Substitutions in a minibinder against a Caulobacter cupin

The target is a cupin from Caulobacter.

Target sequence: MFRTALLVSSAFAASAALAQGAPVATPRGSFTATNSGQPIMPPAGPVQVTVQTVTFAAGAVLPAHRHPYTRYGYVLSGRIRVDNLGTGQSEVFATGQPVIEAIGQWHSGTALEPTTLLVIDQVPPGQGNIEMKPR

Starting binder sequence: MEDEEDKESSKKSDAREIAHSLISYLKNVGNVELVMEFVRSLNDEDVKYFLKVIEKAKKKEKDEKFRKLLEELIKKVKKLLRRRRRRRRRRR

Here is the predicted structure of the unmutated complex.
Amino acid sequence: MFRTALLVSSAFAASAALAQGAPVATPRGSFTATNSGQPIMPPAGPVQVTVQTVTFAAGAVLPAHRHPYTRYGYVLSGRIRVDNLGTGQSEVFATGQPVIEAIGQWHSGTALEPTTLLVIDQVPPGQGNIEMKPR
Amino acid sequence: MEDEEDKESSKKSDAREIAHSLISYLKNVGNVELVMEFVRSLNDEDVKYFLKVIEKAKKKEKDEKFRKLLEELIKKVKKLLRRRRRRRRRRR
């Protein structure tokens, strides 16, 4: 009963579902904007959806790049810092957090500990979704 | 001469940072195709520089597993450069 009862209220239905063997749904977020506040604008036409998991060792750094199309991430485990080079903002994402990646904005990433991401791309067929920052 | 040195120094610094990050990424993910996703976004000059760096890294690498990953990456980067050369010739 301790003060965790209030936070468990959103998981209250989940606890009842487990007791009855029913499916359990745990919300992880609902978004209309990217990490940087842009509207989420998927490609207008048909897309190829690519799903992959990526594991980073602690301290791994991705060079500056951008995604011309939508990319959704989810931290399966760990902690990663994303530095948006256009806005100057930094954000840390940890286990259980979705990452609604900025579209078309230069950024870099640093794994602050061993990190595994689920990554889902929506891209017009035949297109890549990474552009390295030019000089 | 000063402009050329500044331009070369700045370009080499950027290319070195890119190469370091991609080698770290390869070690982290153990999957050459994931690294190639980034490499394909680079211009020819940066890809050629990266090739030199990974060839040198392979020669110094003591871990046999990672050395084989570098070998595979080298093969794919060379293939990318050959494919880009053929595309330029067709535009003639």

All structures and effects on binding described here are computed predictions, not measurements.

Q: What happens when Tyr25, in the binder's first helix, is changed to Leu?

A: The variant ranks far better and becomes the running best. Like the tyrosine, the leucine packs against target Leu62. Nearby, binder Val29 now meets target Phe56, and binder Asn28 forms a backbone-to-backbone hydrogen bond with target Ala57. Binder Glu17 also reaches target Arg135. A smaller, purely hydrophobic side chain probably lets the helix settle more snugly on this nonpolar patch.

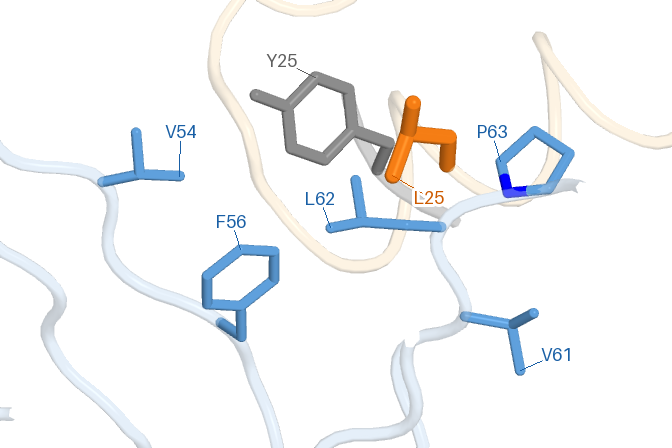
Tyr25 to Leu beside target Phe56, Leu62 and Pro63, with the old side chain in gray, the new one in orange and target residues in blue. These views use one predicted model apiece and draw its polar contacts as dashes; the discussion ignores those that don't recur across predictions.

Q: One turn along that helix, what does Val29 to His do?

A: Predicted affinity decreases sharply, and Val29 stays. The valine rests against target Phe56, whereas with histidine the binder has no reliably modelled placement. The larger, more polar ring may not fit beside Phe56, though there are no dependable new contacts to confirm this.

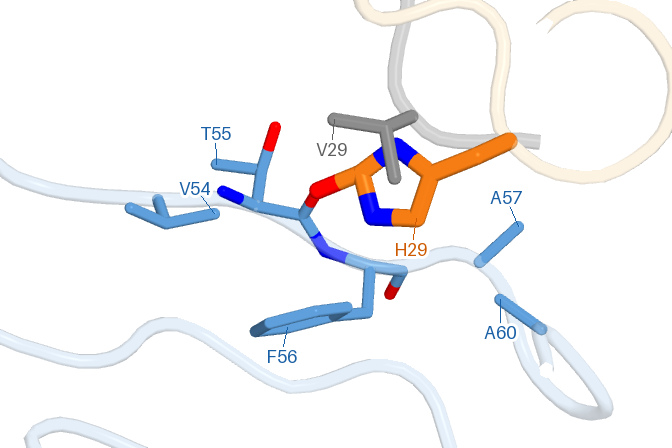
Val29 to His, with target Val54, Phe56 and Ala57.

Q: How does the neighboring binder substitution, Asn28 to Gly, fare?

A: It ranks far better and is carried forward. Glycine gives up the asparagine's packing against target Ala60 but keeps the backbone hydrogen bond to target Ala57. In the second helix, binder Glu37 also no longer sits close to the like-charged target Asp121. The useful part of position 28 seems to be its backbone, and removing the side chain may ease its approach to the target loop.

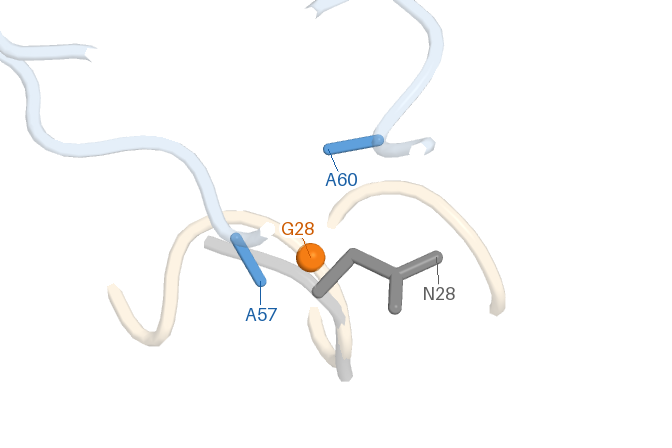
Asn28 to Gly, with target Ala57 and Ala60.

Q: What comes of combining Ile18 to Thr, Ser21 to Glu and Leu22 to Val in the first helix?

A: This variant ranks far worse and is dropped. In the running best, binder Ile18 and Leu22 lie against target Met132, and binder Ser21 against target Pro63. After the change, the complex cannot be modelled with confidence. Shrinking two hydrophobic side chains around the methionine is a plausible cause, but the three substitutions are not tested separately.

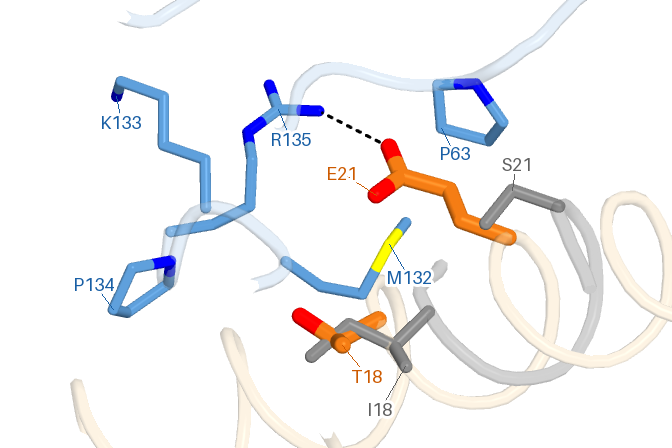
Ser21 to Glu and Ile18 to Thr, with target Pro63, Met132 and Arg135.

Q: Does Asp44 to Glu, in the binder's third helix, make a difference?

A: The ranking is essentially unchanged, so Asp44 remains. Neither residue makes a lasting contact with the target, and the substitution lengthens the side chain without altering its charge.

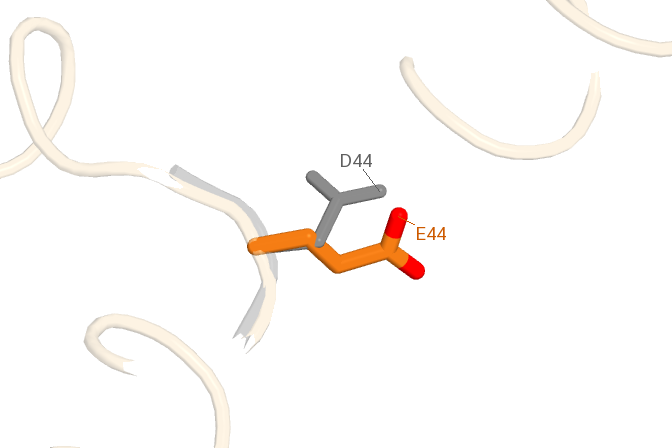
Asp44 to Glu, with no target residue near enough to be drawn.

Q: What is the effect of Phe38 to Met in the binder's second helix?

A: Predicted affinity decreases, and the running best keeps Phe38. Both side chains touch target Leu62, Pro63, His65, Ile130 and Met132, so the partners are the same. A broad, rigid ring probably fills this largely hydrophobic site better than a slim, flexible chain does. The variant also loses the salt bridge between binder Glu37 and target Arg71.

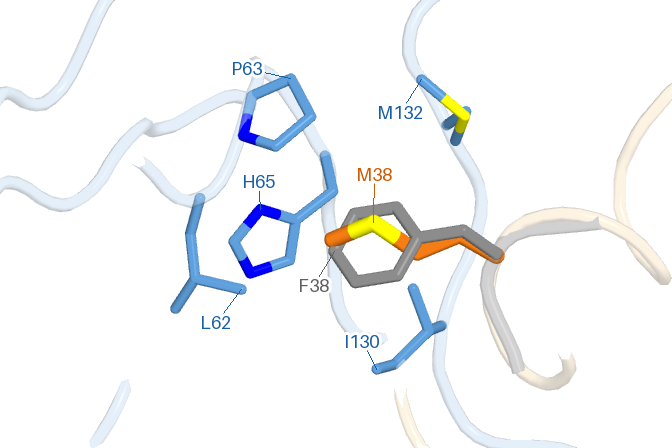
Phe38 to Met among target Leu62, Pro63, His65, Ile130 and Met132.

Q: How does the binder respond to Ser21 to Glu, Val29 to Thr and Val47 to Ala together?

A: It ranks better, and all three substitutions pass into the running best. Binder Glu21 keeps the serine's contact with target Pro63, reaches Met132 and forms a salt bridge with Arg135. Binder Thr29, shaped much like valine, still sits against target Phe56, while position 47 stays off the interface. Elsewhere, binder Ile18 gains a contact with target Arg135, and binder Glu37 loses a hydrogen bond to target Gln52 and again lies near Asp121.

The new salt bridge is an attractive explanation, although no variant isolates it. Since Glu21 is accommodated here, the earlier loss in its company more likely involves Thr18 or Val22.

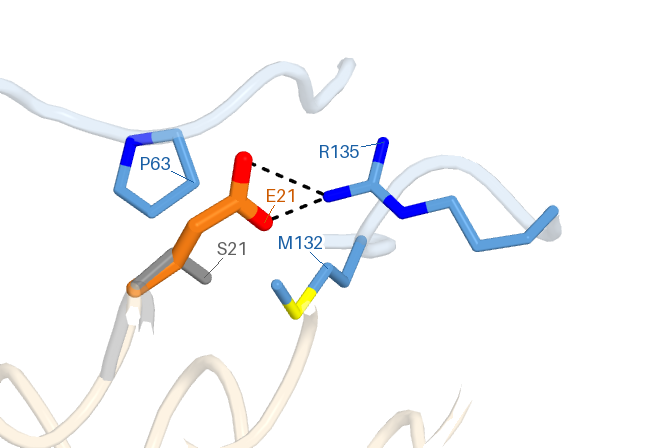
Ser21 to Glu, with target Pro63, Met132 and Arg135.

Q: What about Lys11 to Arg, Glu33 to Asn and Leu73 to Phe, in the binder's first, second and fourth helices?

A: The combination ranks worse and is set aside. None of these positions touches the target consistently, before or after, and binder Glu37 regains its hydrogen bond to target Gln52. The contacts do not explain the decline.

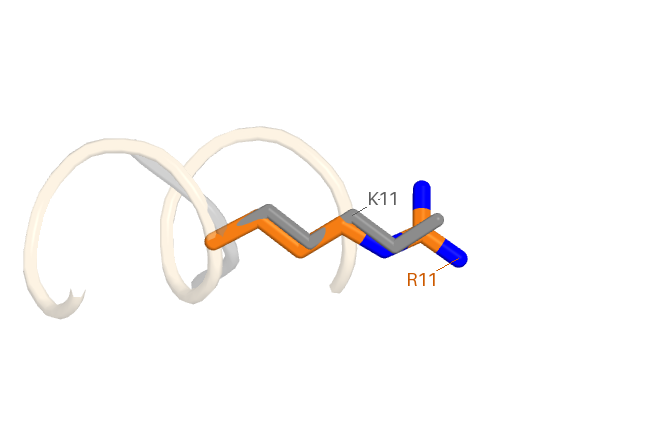
Lys11 to Arg, with no target residue within drawing range.

Q: What follows from Ile18 to Leu, Asn31 to Asp and Glu37 to Ala in the binder?

A: Predicted affinity holds about level, and the running best stands. Leucine, as large and hydrophobic as isoleucine, keeps the contacts with target Met132 and Arg135. Loop position 31 only grazes target Thr53 and Val54 with either residue. Alanine at 37 still meets target Ile130 and removes the like-charge pairing with Asp121, but the set brings no net gain.

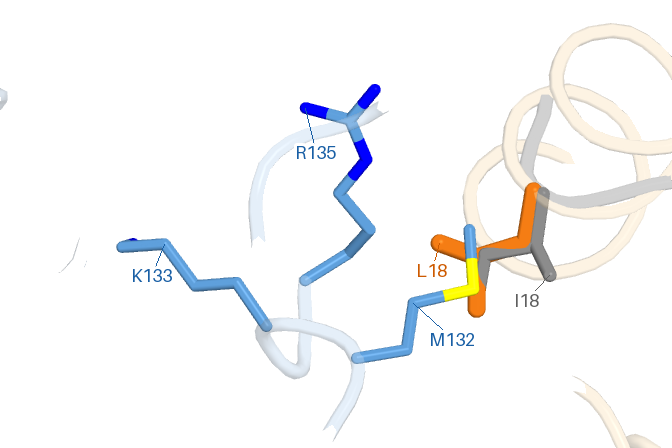
Ile18 to Leu, with target Met132 and Arg135.

Q: How does Leu34 to Phe, in the binder's second helix, compare?

A: It ranks about the same and is not adopted. The leucine merely brushes target Val54, Leu62 and Ile130, while the phenylalanine packs against Val54, Phe56 and Leu62. Binder Glu37 also trades its closeness to target Asp121 for a hydrogen bond to Gln52. There appears to be room for a ring here, but the contacts leave unexplained why it brings no benefit.

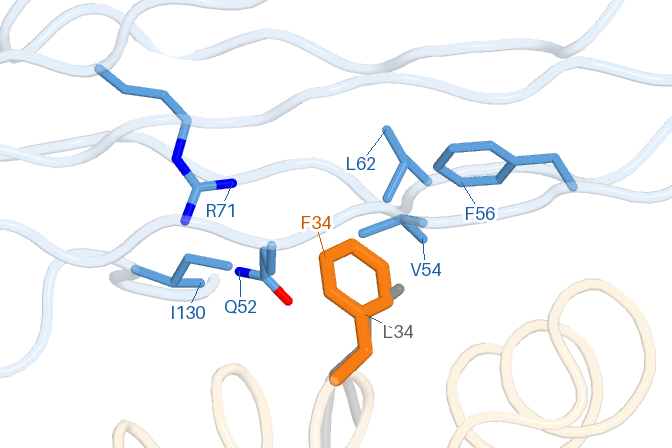
Leu34 to Phe, with target Val54, Phe56, Leu62 and Ile130.

Q: Where do the binder substitutions Gly30 to Ala, Glu37 to Gln and Arg84 to Ile lead?

A: The ranking hardly moves, and none is kept. Positions 30 and 84 have no stable target contact in either form. The uncharged Gln37 stays against target Ile130, avoids the like-charge pairing with Asp121 and hydrogen-bonds to Gln52. Together with the alanine variant, this suggests that the charge at 37 matters little, although both tests include other substitutions.

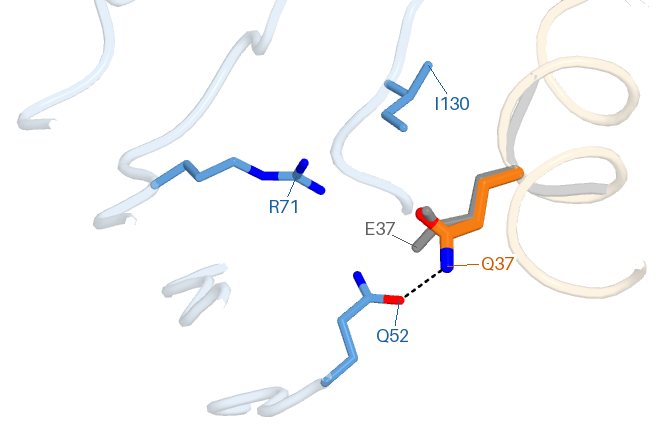
Glu37 to Gln, with target Gln52, Arg71 and Ile130.

Q: What does Asp46 to Glu do in the binder's third helix?

A: Predicted affinity stays much the same, and Asp46 is retained. As at position 44, one acidic residue replaces another, and neither engages the target.

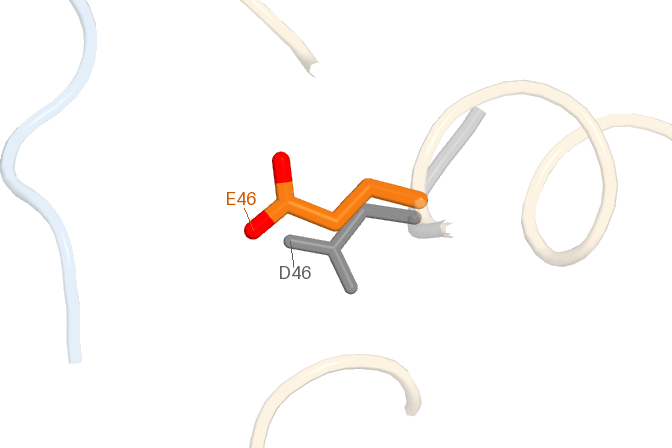
Asp46 to Glu, with no target residue close enough to show.

Q: What happens with Glu8 to Lys, near the start of the binder's first helix?

A: The variant ranks level with the running best, which keeps Glu8. Neither side chain holds a contact with the target, which probably explains why even a charge reversal has so little effect.

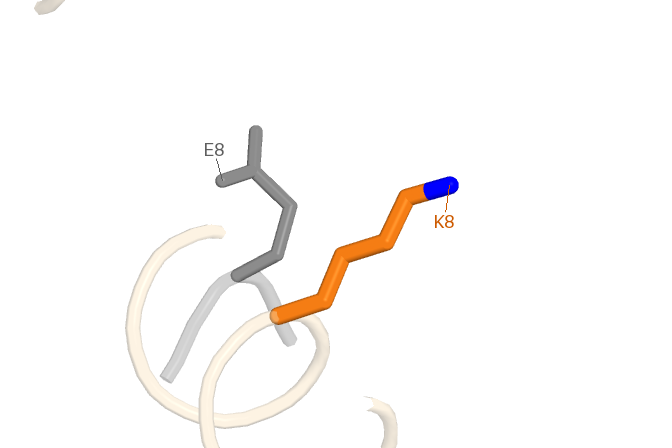
Glu8 to Lys, with no target residue near enough to appear.

Q: How does Ser41 to Phe, late in the binder's second helix, turn out?

A: The result is a large decrease in predicted affinity, so Ser41 stays. The serine lies against target Glu131 and hydrogen-bonds to the backbone of Met132. Phenylalanine touches both residues but has no hydroxyl to make that bond, and binder Leu42 loses its contact with target Met132. Binder Glu37 gains a hydrogen bond to target Gln52, evidently without making up the difference. Both the lost bond and the added bulk are likely to contribute.

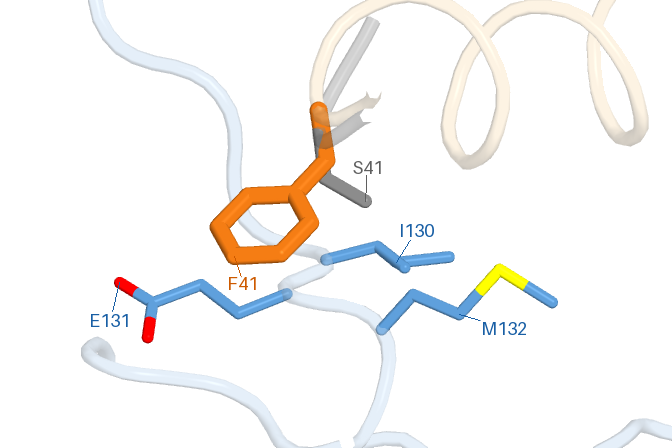
Ser41 to Phe, with target Ile130, Glu131 and Met132.

Q: Does Tyr49 to Met, in the binder's third helix, change the ranking?

A: It ranks about the same and is not carried forward. Neither residue has a persistent target contact. Binder Glu37 again leaves target Asp121 and bonds to Gln52, a shift that seems to count for little.

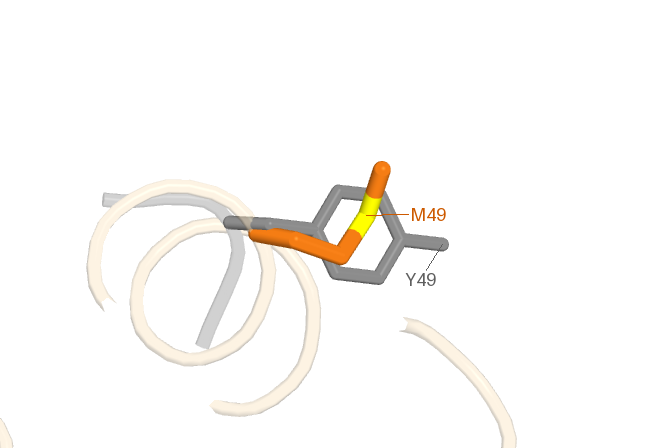
Tyr49 to Met, with no target residue close enough to be drawn.

Q: What results from Ser24 to Gly, Leu42 to Ile and Arg82 to Lys in the binder?

A: Predicted affinity is about unchanged, leaving the running best in place. Positions 24 and 82 make no regular contact with the target. In the loop after the second helix, Ile42 packs against target Met132 as leucine does, suggesting that either hydrophobic shape will serve.

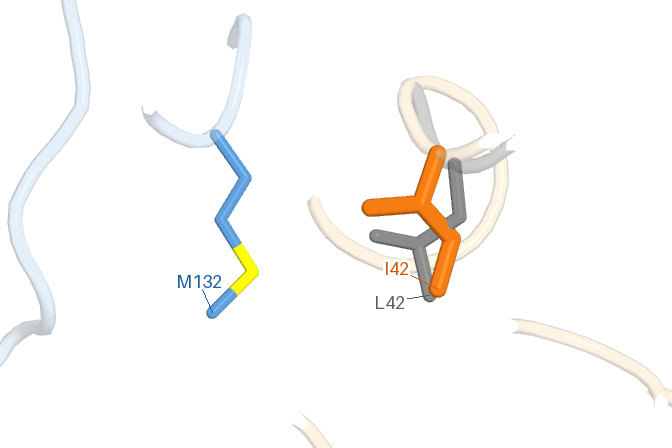
Leu42 to Ile beside target Met132.

The overall best design carries Ser21 to Glu, Tyr25 to Leu, Asn28 to Gly, Val29 to Thr and Val47 to Ala. It ranks far better than the starting binder, and its interface is predicted with confidence.

Final binder sequence: MEDEEDKESSKKSDAREIAHELISLLKGTGNVELVMEFVRSLNDEDAKYFLKVIEKAKKKEKDEKFRKLLEELIKKVKKLLRRRRRRRRRRR

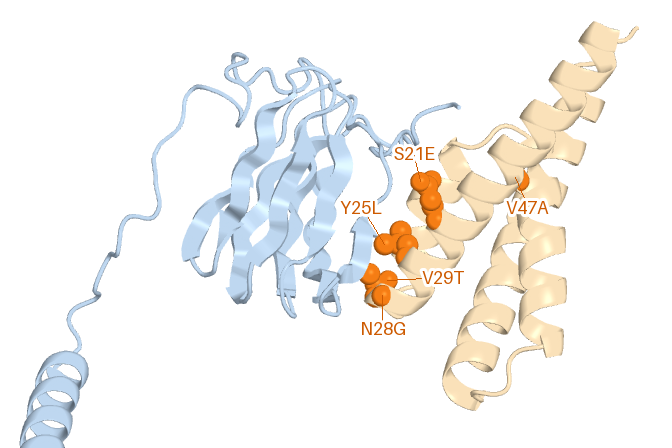
The whole final complex, with the target in pale blue, the binder in pale orange and side chains that differ from the start as orange spheres.

The predictions favor a binder whose first two helices cover the target's hydrophobic surface from Phe56 and Leu62 across to Ile130 and Met132. On the binder, they favor leucine over tyrosine at 25, glycine at 28 with its backbone bonded to target Ala57, and a compact valine or threonine at 29. Position 38 does better with phenylalanine than with methionine, and 41 suits a small serine that can bond to the target backbone. Hydrophobic residues of leucine's size at 18, 22 and 42 surround target Met132, while glutamate at 21, paired with target Arg135, is favored as part of a combination.

The changes to avoid, by these predictions, are histidine at binder position 29, phenylalanine at 41 and probably shrinking 18 and 22 together. A larger side chain at 34 or a neutral one at 37 brings no evident gain, and substitutions away from the interface are mostly neutral but can carry a cost.